The binder covered a largely helical surface of the Smg homolog from Herminiimonas arsenicoxydans, where leucines and a tryptophan lay among polar side chains and adjoining loops. It was a nanobody (VHH) of 117 residues, numbered here sequentially rather than by an antibody scheme.

Target sequence: MFDVLVYLYETYYRPDACPDSEALVKKLSAVGFEEEEITKALGWLTALAETTNELSDSYPHQTAFSFGTRIYVSQETDVLGTPAVGFIQFLEAAKLINPIQREIVIERALAAGETPISLEKLKVIVLMVLWSQGKEPDGLIFDELFLDDDDAAPRILH

Starting design: EVQLVESGGGLVQPGRSLTLSCAASGSISDAFRYGWYRQAPGKQRELVAAIWGERTDYADSVKGRFTISRDNAKNSIYLQMNSLRPEDTALYYCARYLPNLTFLSYWGQGTQVTVSS

Backbone model:
């Protein structure tokens, strides 16, 4: 599914056209994606919209009650792992995501069905959450976030 | 899931005005784009107007005649249609979607607008 998500982002699929998921499925099939990959990606994106709706309705003042550090439970840390948690914390501290967007990223990562999720795939999830909310990544900001997977590797001093 | 309920459609004479309303079951949010679309018989559905935060967009065919607005306190989106023409005759739909994921829009049932003498 992640390859379909990246394709949608890179081609800047135009959402202003007549919204028709059937035409989108035909286009993705014509490009060469497998039906199972397409179905997983569209299902994941549908749930992204539902999660965004639910969190925005339930916590309209979430940004007004910012906490310093979010506490992760064992179920979340098992899926995310230390590199992904560290990356999410960095994005929030740098104010590249807000607390509602953070919660969407965590929920969508848990739903990706990979344990642990790779940092590369978590970055795709962050990109999709931001893009879905109308953020067009600045090329420099995108390069800062996603260019150096080698620096994302733990610099183990122990 | 969000429920969207359109109202205010009807039969009107050319040159008259009409206001469409879209009531949302949930809160209006700056995370979402809200749009009015229309579909005439045998035509494709087309965007009429959209609002996202403070930004508005209009189809060229309605610029200067139609105005989209929102009322967060009433959880509602409005379309003020002035100087109506017979070519504005269509079924008008309200939609809510994430700005770049329009293909995942939730749609209302639609309200009919007929402009005829």
């Amino acid at each position: 599914m992640f390859d379909v998500l990246v394709y949608l982002y890179e081609t800047y699929y135009r959402p202003d056209a007549c919204p028709d998921s059937e035409a989108l499925v035909k286009k993705l099939s014509a490009v060469g994606f497998e039906e199972e990959e397409i179905t997983k990606a569209l299902g994941w994106l549908t749930a992204l919209a539902e999660t965004t709706n639910e969190l925005s309705d339930s916590y309209p003042h979430q940004t007004a009650f910012s906490f310093g550090t979010r506490i992760y439970v064992s179920q979340e840390t098992d899926v995310l792992g230390t590199p992904a948690v560290g990356f999410i914390q960095f994005l929030e501290a740098a104010k590249l995501i807000n607390p509602i967007q953070r919660e969407i990223v965590i929920e969508r990562a848990l739903a990706a069905g990979e344990t642990p999720i790779s940092l590369e795939k978590l970055k795709v999830i962050v990109l999709m959450v931001l893009w879905s909310q109308g953020k067009e990544p600045d090329g420099l900001i995108f390069d800062e976030l996603f260019l150096d997977d080698d620096d994302a590797a733990p610099r183990i001093l122990h | 899931e969000v429920q969207l309920v359109e109202s205010g459609g009807g039969l009107v004479q050319p040159g008259r005005s009409l206001t469409l309303s879209c009531a949302a079951s949930g809160s209006i949010s700056d995370a979402f784009r809200y749009g009015w679309y229309r579909q005439a018989p045998g035509k494709q559905r087309e965007l009429v107007a959209a609002i996202w935060g403070e930004r508005t967009d209009y189809a060229d065919s309605v610029k200067g005649r139609f105005t989209i607005s929102r009322d967060n306190a009433k959880n509602s989106i409005y379309l003020q249609m002035n100087s109506l023409r017979p070519e504005d005759t269509a079924l008008y739909y309200c939609a809510r979607y994430l700005p770049n994921l329009t293909f995942l829009s939730y749609w209302g049932q639609g309200t009919q607008v007929t402009v005829s003498s």

All structures and binding outcomes were computational estimates, and none was measured. At the start, binder residues 98 to 104 of CDR3 made most of the contacts, notably around target Leu45 and Trp131 to Gly134. Each trial edited the best design so far, called the template, and was compared with it.

## Trial 1: W52L

The likely effect of W52L, as modelled, was that binding became neither stronger nor weaker. Trp52 in CDR2 had rested against target Gly134, whereas the smaller leucine found no lasting partner. Elsewhere, binder Leu98 lost target Thr52, while binder Tyr37, Asn100 and Phe103 gained contacts with target Pro19, Arg14 and Leu42, respectively. These changes may have offset one another, and the edit was not kept.

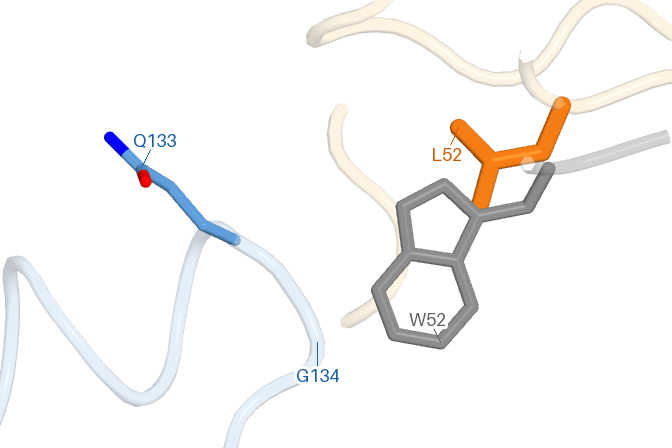
W52L beside target Gln133 and Gly134, with the old side chain in gray, the new one in orange and target residues in blue. The close-ups each come from a single predicted structure, whose polar contacts are dashed; the text follows the consensus of the predictions, so the two can differ.

## Trial 2: D57E

Predicted affinity after D57E stood about level with that of the template. Binder Asp57, in CDR2, had no stable contact with the target, and glutamate preserved its charge while adding a methylene group. The variant could not be placed reliably on the target, so its contacts were uncertain. The template was retained.

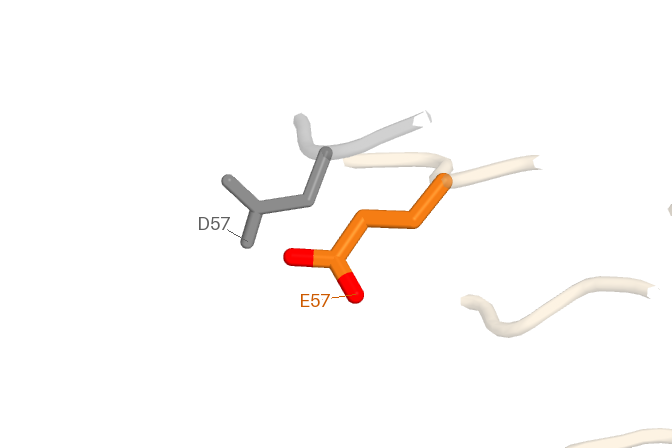
D57E on the binder, with no target residue near enough to be drawn.

## Trial 3: I28L+Y97S

Per the model, I28L+Y97S probably boosted affinity by a large margin. Neither position 28 in CDR1 nor position 97 in CDR3 steadily touched the target, before or after. Binder Asn100, however, gained a backbone-to-backbone hydrogen bond with target Ser132, while binder Pro99 lost contact with target Gly134. This suggested an indirect effect on how CDR3 sat, although the trial could not assign it to either edit. Both were carried forward.

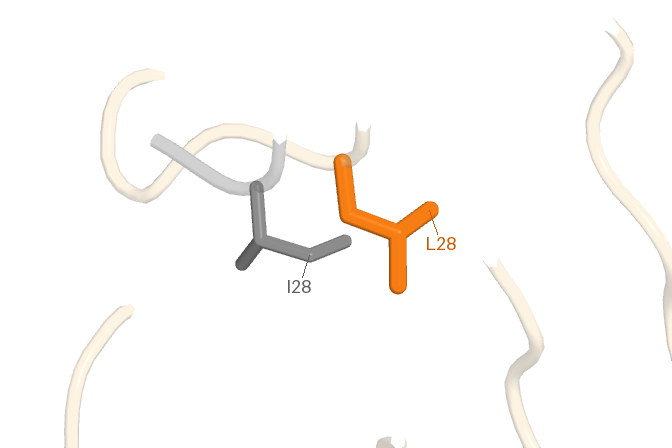
I28L on the binder, with no target residue within drawing range.

## Trial 4: N100I+L104M

The expected effect of N100I+L104M was much weaker binding. In the template's CDR3, Asn100 lay against target Trp131 and hydrogen-bonded to its backbone, besides making the main-chain bond to Ser132. Binder Leu104 touched target Leu45. The variant had no dependable pose. Isoleucine cannot form side-chain hydrogen bonds and methionine is more flexible than leucine, so either edit could have contributed. Both were discarded.

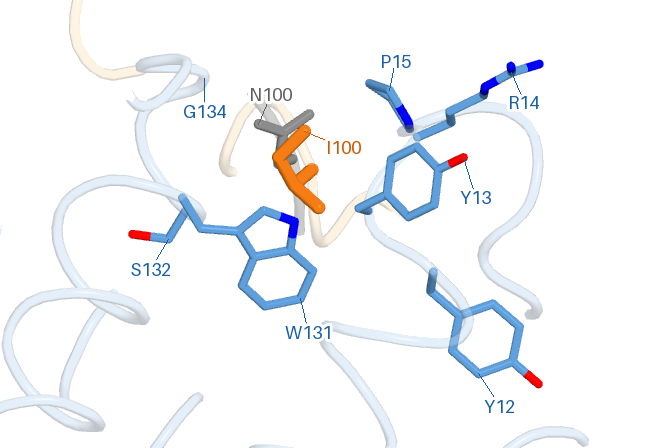
N100I with target Tyr12 to Pro15, Trp131, Ser132 and Gly134.

## Trial 5: P99L

Computed affinity after P99L fell far below that of the template. Pro99 in CDR3 had packed against target Gln133, and with leucine there no convincing arrangement of the complex emerged. Because the proline ring restricts the backbone, its removal may have loosened the turn that presented the neighbouring residues to the target. Pro99 stayed.

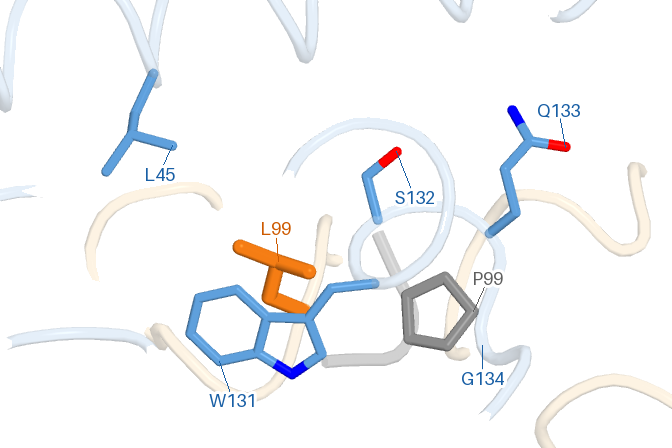
P99L with target Leu45 and Trp131 to Gly134.

## Trial 6: P99L+T102M

According to the model, P99L+T102M probably lowered affinity sharply. Along with the proline facing target Gln133, this pair replaced CDR3 Thr102, which had only grazed target Pro15 and Cys18. The new pose was too uncertain to interpret. P99L alone had already caused a large predicted loss, so the result showed only that methionine did not rescue it. Neither edit was kept.

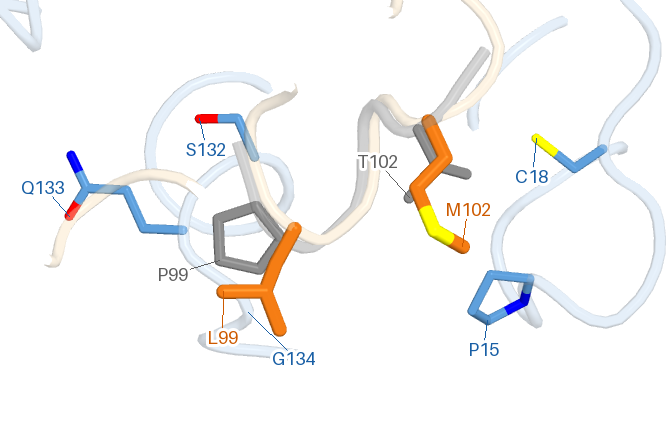
P99L+T102M with target Pro15, Cys18 and Ser132 to Gly134.

## Trial 7: P99N

The predicted effect of P99N was that binding became far weaker. Asparagine offered a polar group where proline had met target Gln133, yet the binder again lacked a well-defined placement. Since a polar and a hydrophobic replacement fared alike, the position probably depended on the shape and rigidity of proline. The template was unchanged.

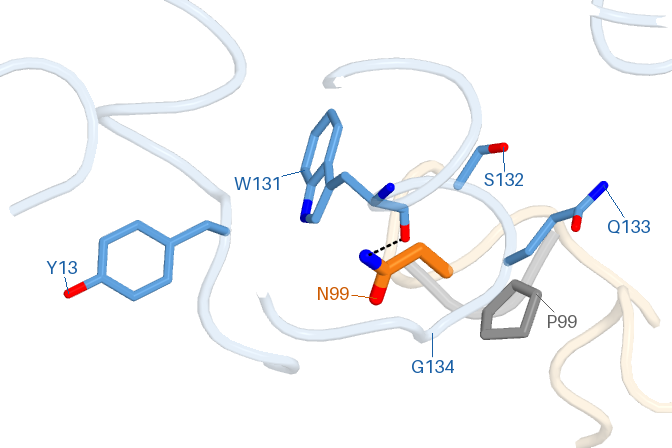
P99N with target Tyr13 and Trp131 to Gly134.

## Trial 8: A31S

Modelled affinity after A31S stood slightly above that of the template. Ala31 in CDR1 had brushed target Thr52 and Ser56, and serine did the same. A small hydroxyl-bearing side chain plausibly suited this polar stretch of helix, although no new hydrogen bond appeared in this trial. Ser31 entered the template.

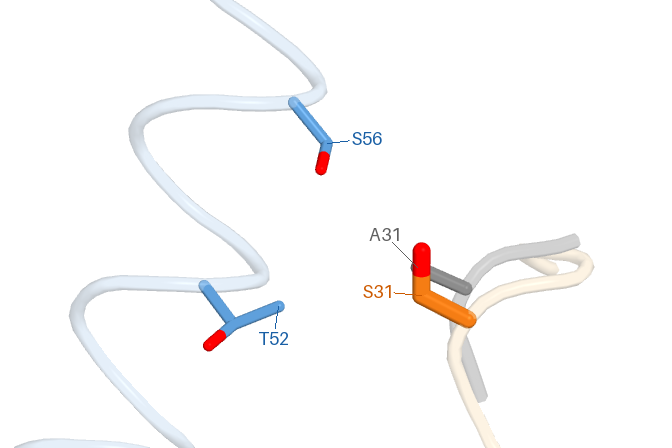
A31S beside target Thr52 and Ser56.

## Trial 9: W52Q+N100D

Per the model, W52Q+N100D probably reduced affinity greatly. Binder Trp52 had covered target Gly134, while binder Asn100 had hydrogen-bonded to target Arg14 and to the backbones of Trp131 and Ser132. No trustworthy pose was obtained for the variant. Aspartate resembles asparagine in shape but is charged and lacks its side-chain hydrogen-bond donor. The earlier tolerance of W52L made N100D the likelier cause, though neither edit was tested alone. Both were dropped.

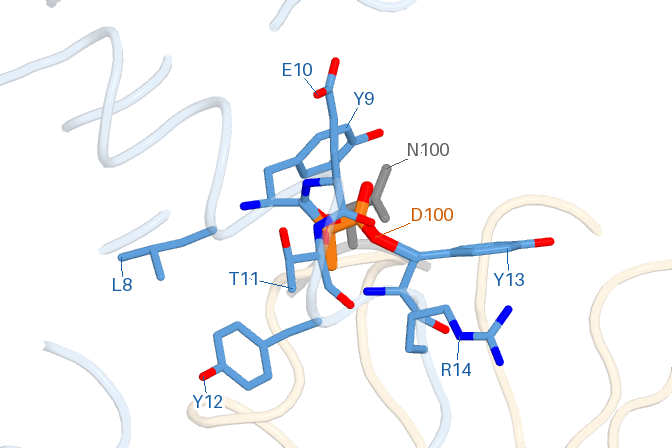
N100D with target Leu8 to Arg14, the old binder superimposed on the new pose.

## Trial 10: F103P

The likely effect of F103P was much weaker predicted binding. Phe103 in CDR3 had nestled among target Leu8, Tyr13, Leu24 and Leu45 and shared a main-chain hydrogen bond with target Ser21. The proline variant could not be positioned with confidence. Proline has neither an aromatic ring to fill this hydrophobic patch nor a backbone amide hydrogen, and it may also have distorted the loop. Phe103 was retained.

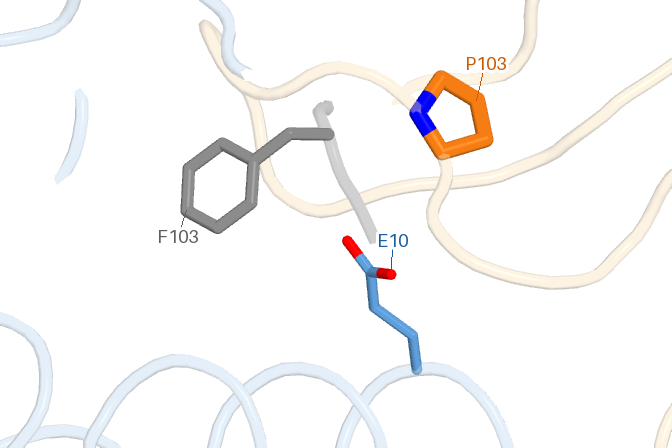
F103P with target Glu10, the old binder overlaid on the new pose.

## Trial 11: T102I

Predicted affinity after T102I was roughly level with that of the template. Binder Thr102 had lightly touched target Pro15 and Pro19, whereas isoleucine packed against Cys18 in the same loop. Binder Arg96 gained a hydrogen bond to target Asn53, and binder Phe103 reached target Cys18 and Asp20. The added contacts brought no clear advantage, and the edit was not adopted.

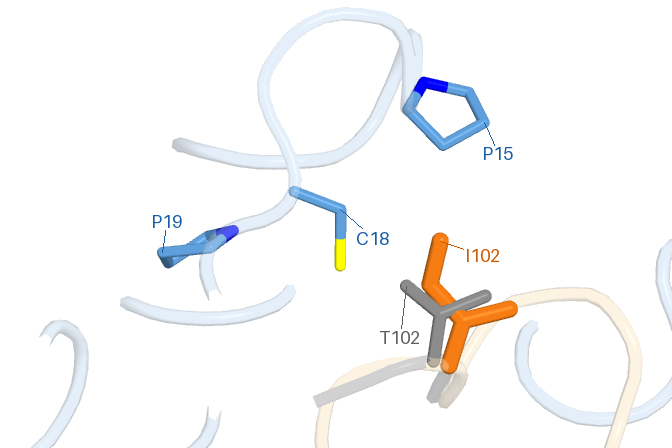
T102I beside target Pro15, Cys18 and Pro19.

## Trial 12: R96Y

The model indicated that R96Y probably boosted affinity. Arg96, at the base of CDR3, had made marginal contact with target Asn53, and tyrosine had no consistent target partner. Binder Ser29 now hydrogen-bonded to Asn53, and binder Thr102 and Phe103 packed against target Pro15 and Tyr12, respectively, while binder Phe32 lost target Ala49. Replacing a flexible, charged side chain with an aromatic one may have helped seat the surrounding loops. Tyr96 was carried forward.

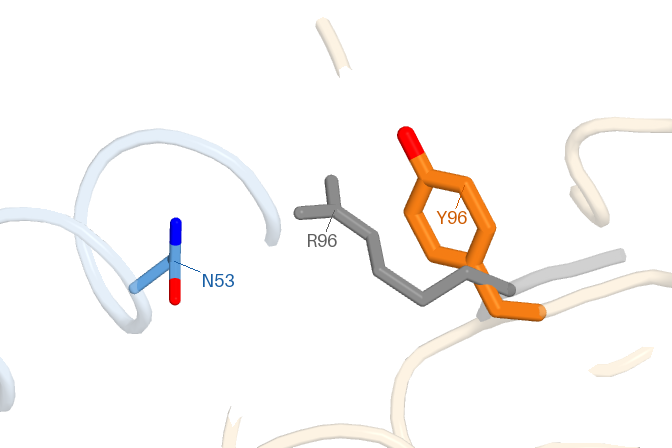
R96Y with target Asn53.

## Trial 13: R55T+L98H

The computed effect of R55T+L98H was far weaker binding. Position 55 in CDR2 made no lasting target contact with either side chain. Leu98 in CDR3 had spanned target Leu48, Ala49, Thr52 and Ser132, but histidine kept only Ser132, and the pose shifted. Binder Pro99 left target Gln133 and Gly134, and binder Phe32 moved from target Asn53 to Ala49.

A new hydrogen bond from binder Ser31 to target Asn53 and a salt bridge from framework Arg45 to target Asp20 did not compensate. The contacts suggested that polar histidine fitted the leucine's site poorly, although the edits were not separated. Neither was kept.

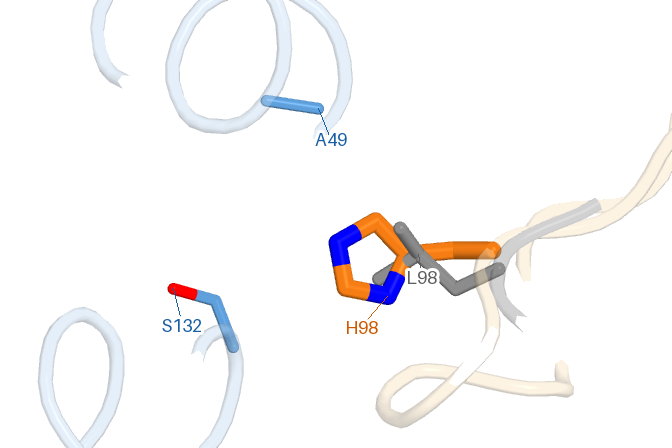
L98H with target Ala49 and Ser132, the old binder superimposed on the new pose.

## Trial 14: S31A+S97Y

Expected affinity after S31A+S97Y, which restored two starting residues, stood far below that of the template. Binder Ser31 had by now formed a hydrogen bond to target Ser56, whereas alanine merely skimmed Thr52, Ser56 and Gln133. Position 97 again lacked steady contact in either form. Binder Ser29 switched from target Asn53 to Ser56, and binder Ser27 and Phe32 gained target Asp57 and Ala49, respectively. In CDR3, Leu98 lost target Leu48 and Thr102 lost target Pro15.

Because A31S alone had helped only slightly, the size of this loss hinted that a small residue at position 97 mattered for CDR3 placement, but no trial isolated it. The template was retained.

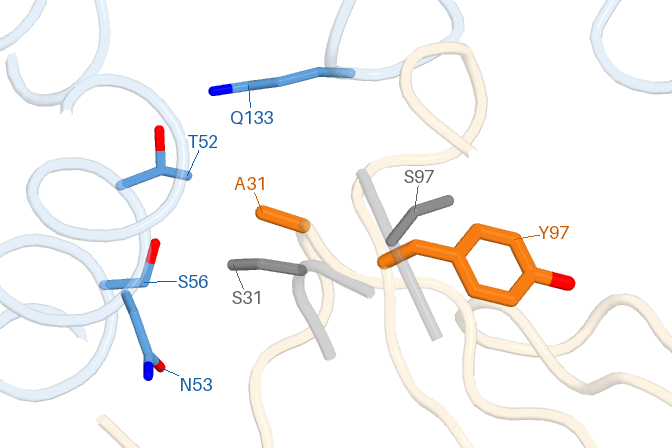
S31A+S97Y with target Thr52, Asn53, Ser56 and Gln133.

## The final design and the target's preferences

The best design came from trial 12 and carried I28L+A31S+R96Y+Y97S. Its predicted binding was far better than that of the start, and its interface was modelled with moderate confidence.

Final design: EVQLVESGGGLVQPGRSLTLSCAASGSLSDSFRYGWYRQAPGKQRELVAAIWGERTDYADSVKGRFTISRDNAKNSIYLQMNSLRPEDTALYYCAYSLPNLTFLSYWGQGTQVTVSS

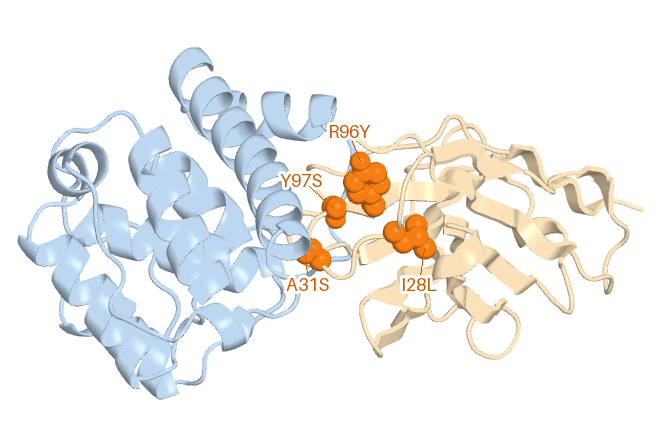
The whole final complex, with the target in pale blue, the binder in pale orange and side chains that differ from the start as orange spheres.

The predictions favored an interface carried by a mostly hydrophobic CDR3. Binder Leu98 supplied an aliphatic side chain for target Leu48, Ala49 and Thr52, and Phe103 an aromatic ring for target Leu8, Tyr12, Leu24, Leu45 and Trp131. Binder Leu101 and Leu104 also covered Leu45. Against target Trp131 to Gly134, the preferred residues were a rigid Pro99 and a neutral, hydrogen-bonding Asn100. In CDR1, small polar Ser29 and Ser31 bonded to target Asn53 and Ser56, with Phe32 packed alongside.

The clearest predicted gains arose away from direct contact, with Tyr96 and with Leu28 and Ser97 together, while W52L, D57E and T102I made little difference. The predictions argued against replacing Pro99 or putting proline at position 103. On the evidence of paired edits only, they also disfavored histidine at 98, isoleucine or aspartate at 100, and a return to Ala31 with Tyr97.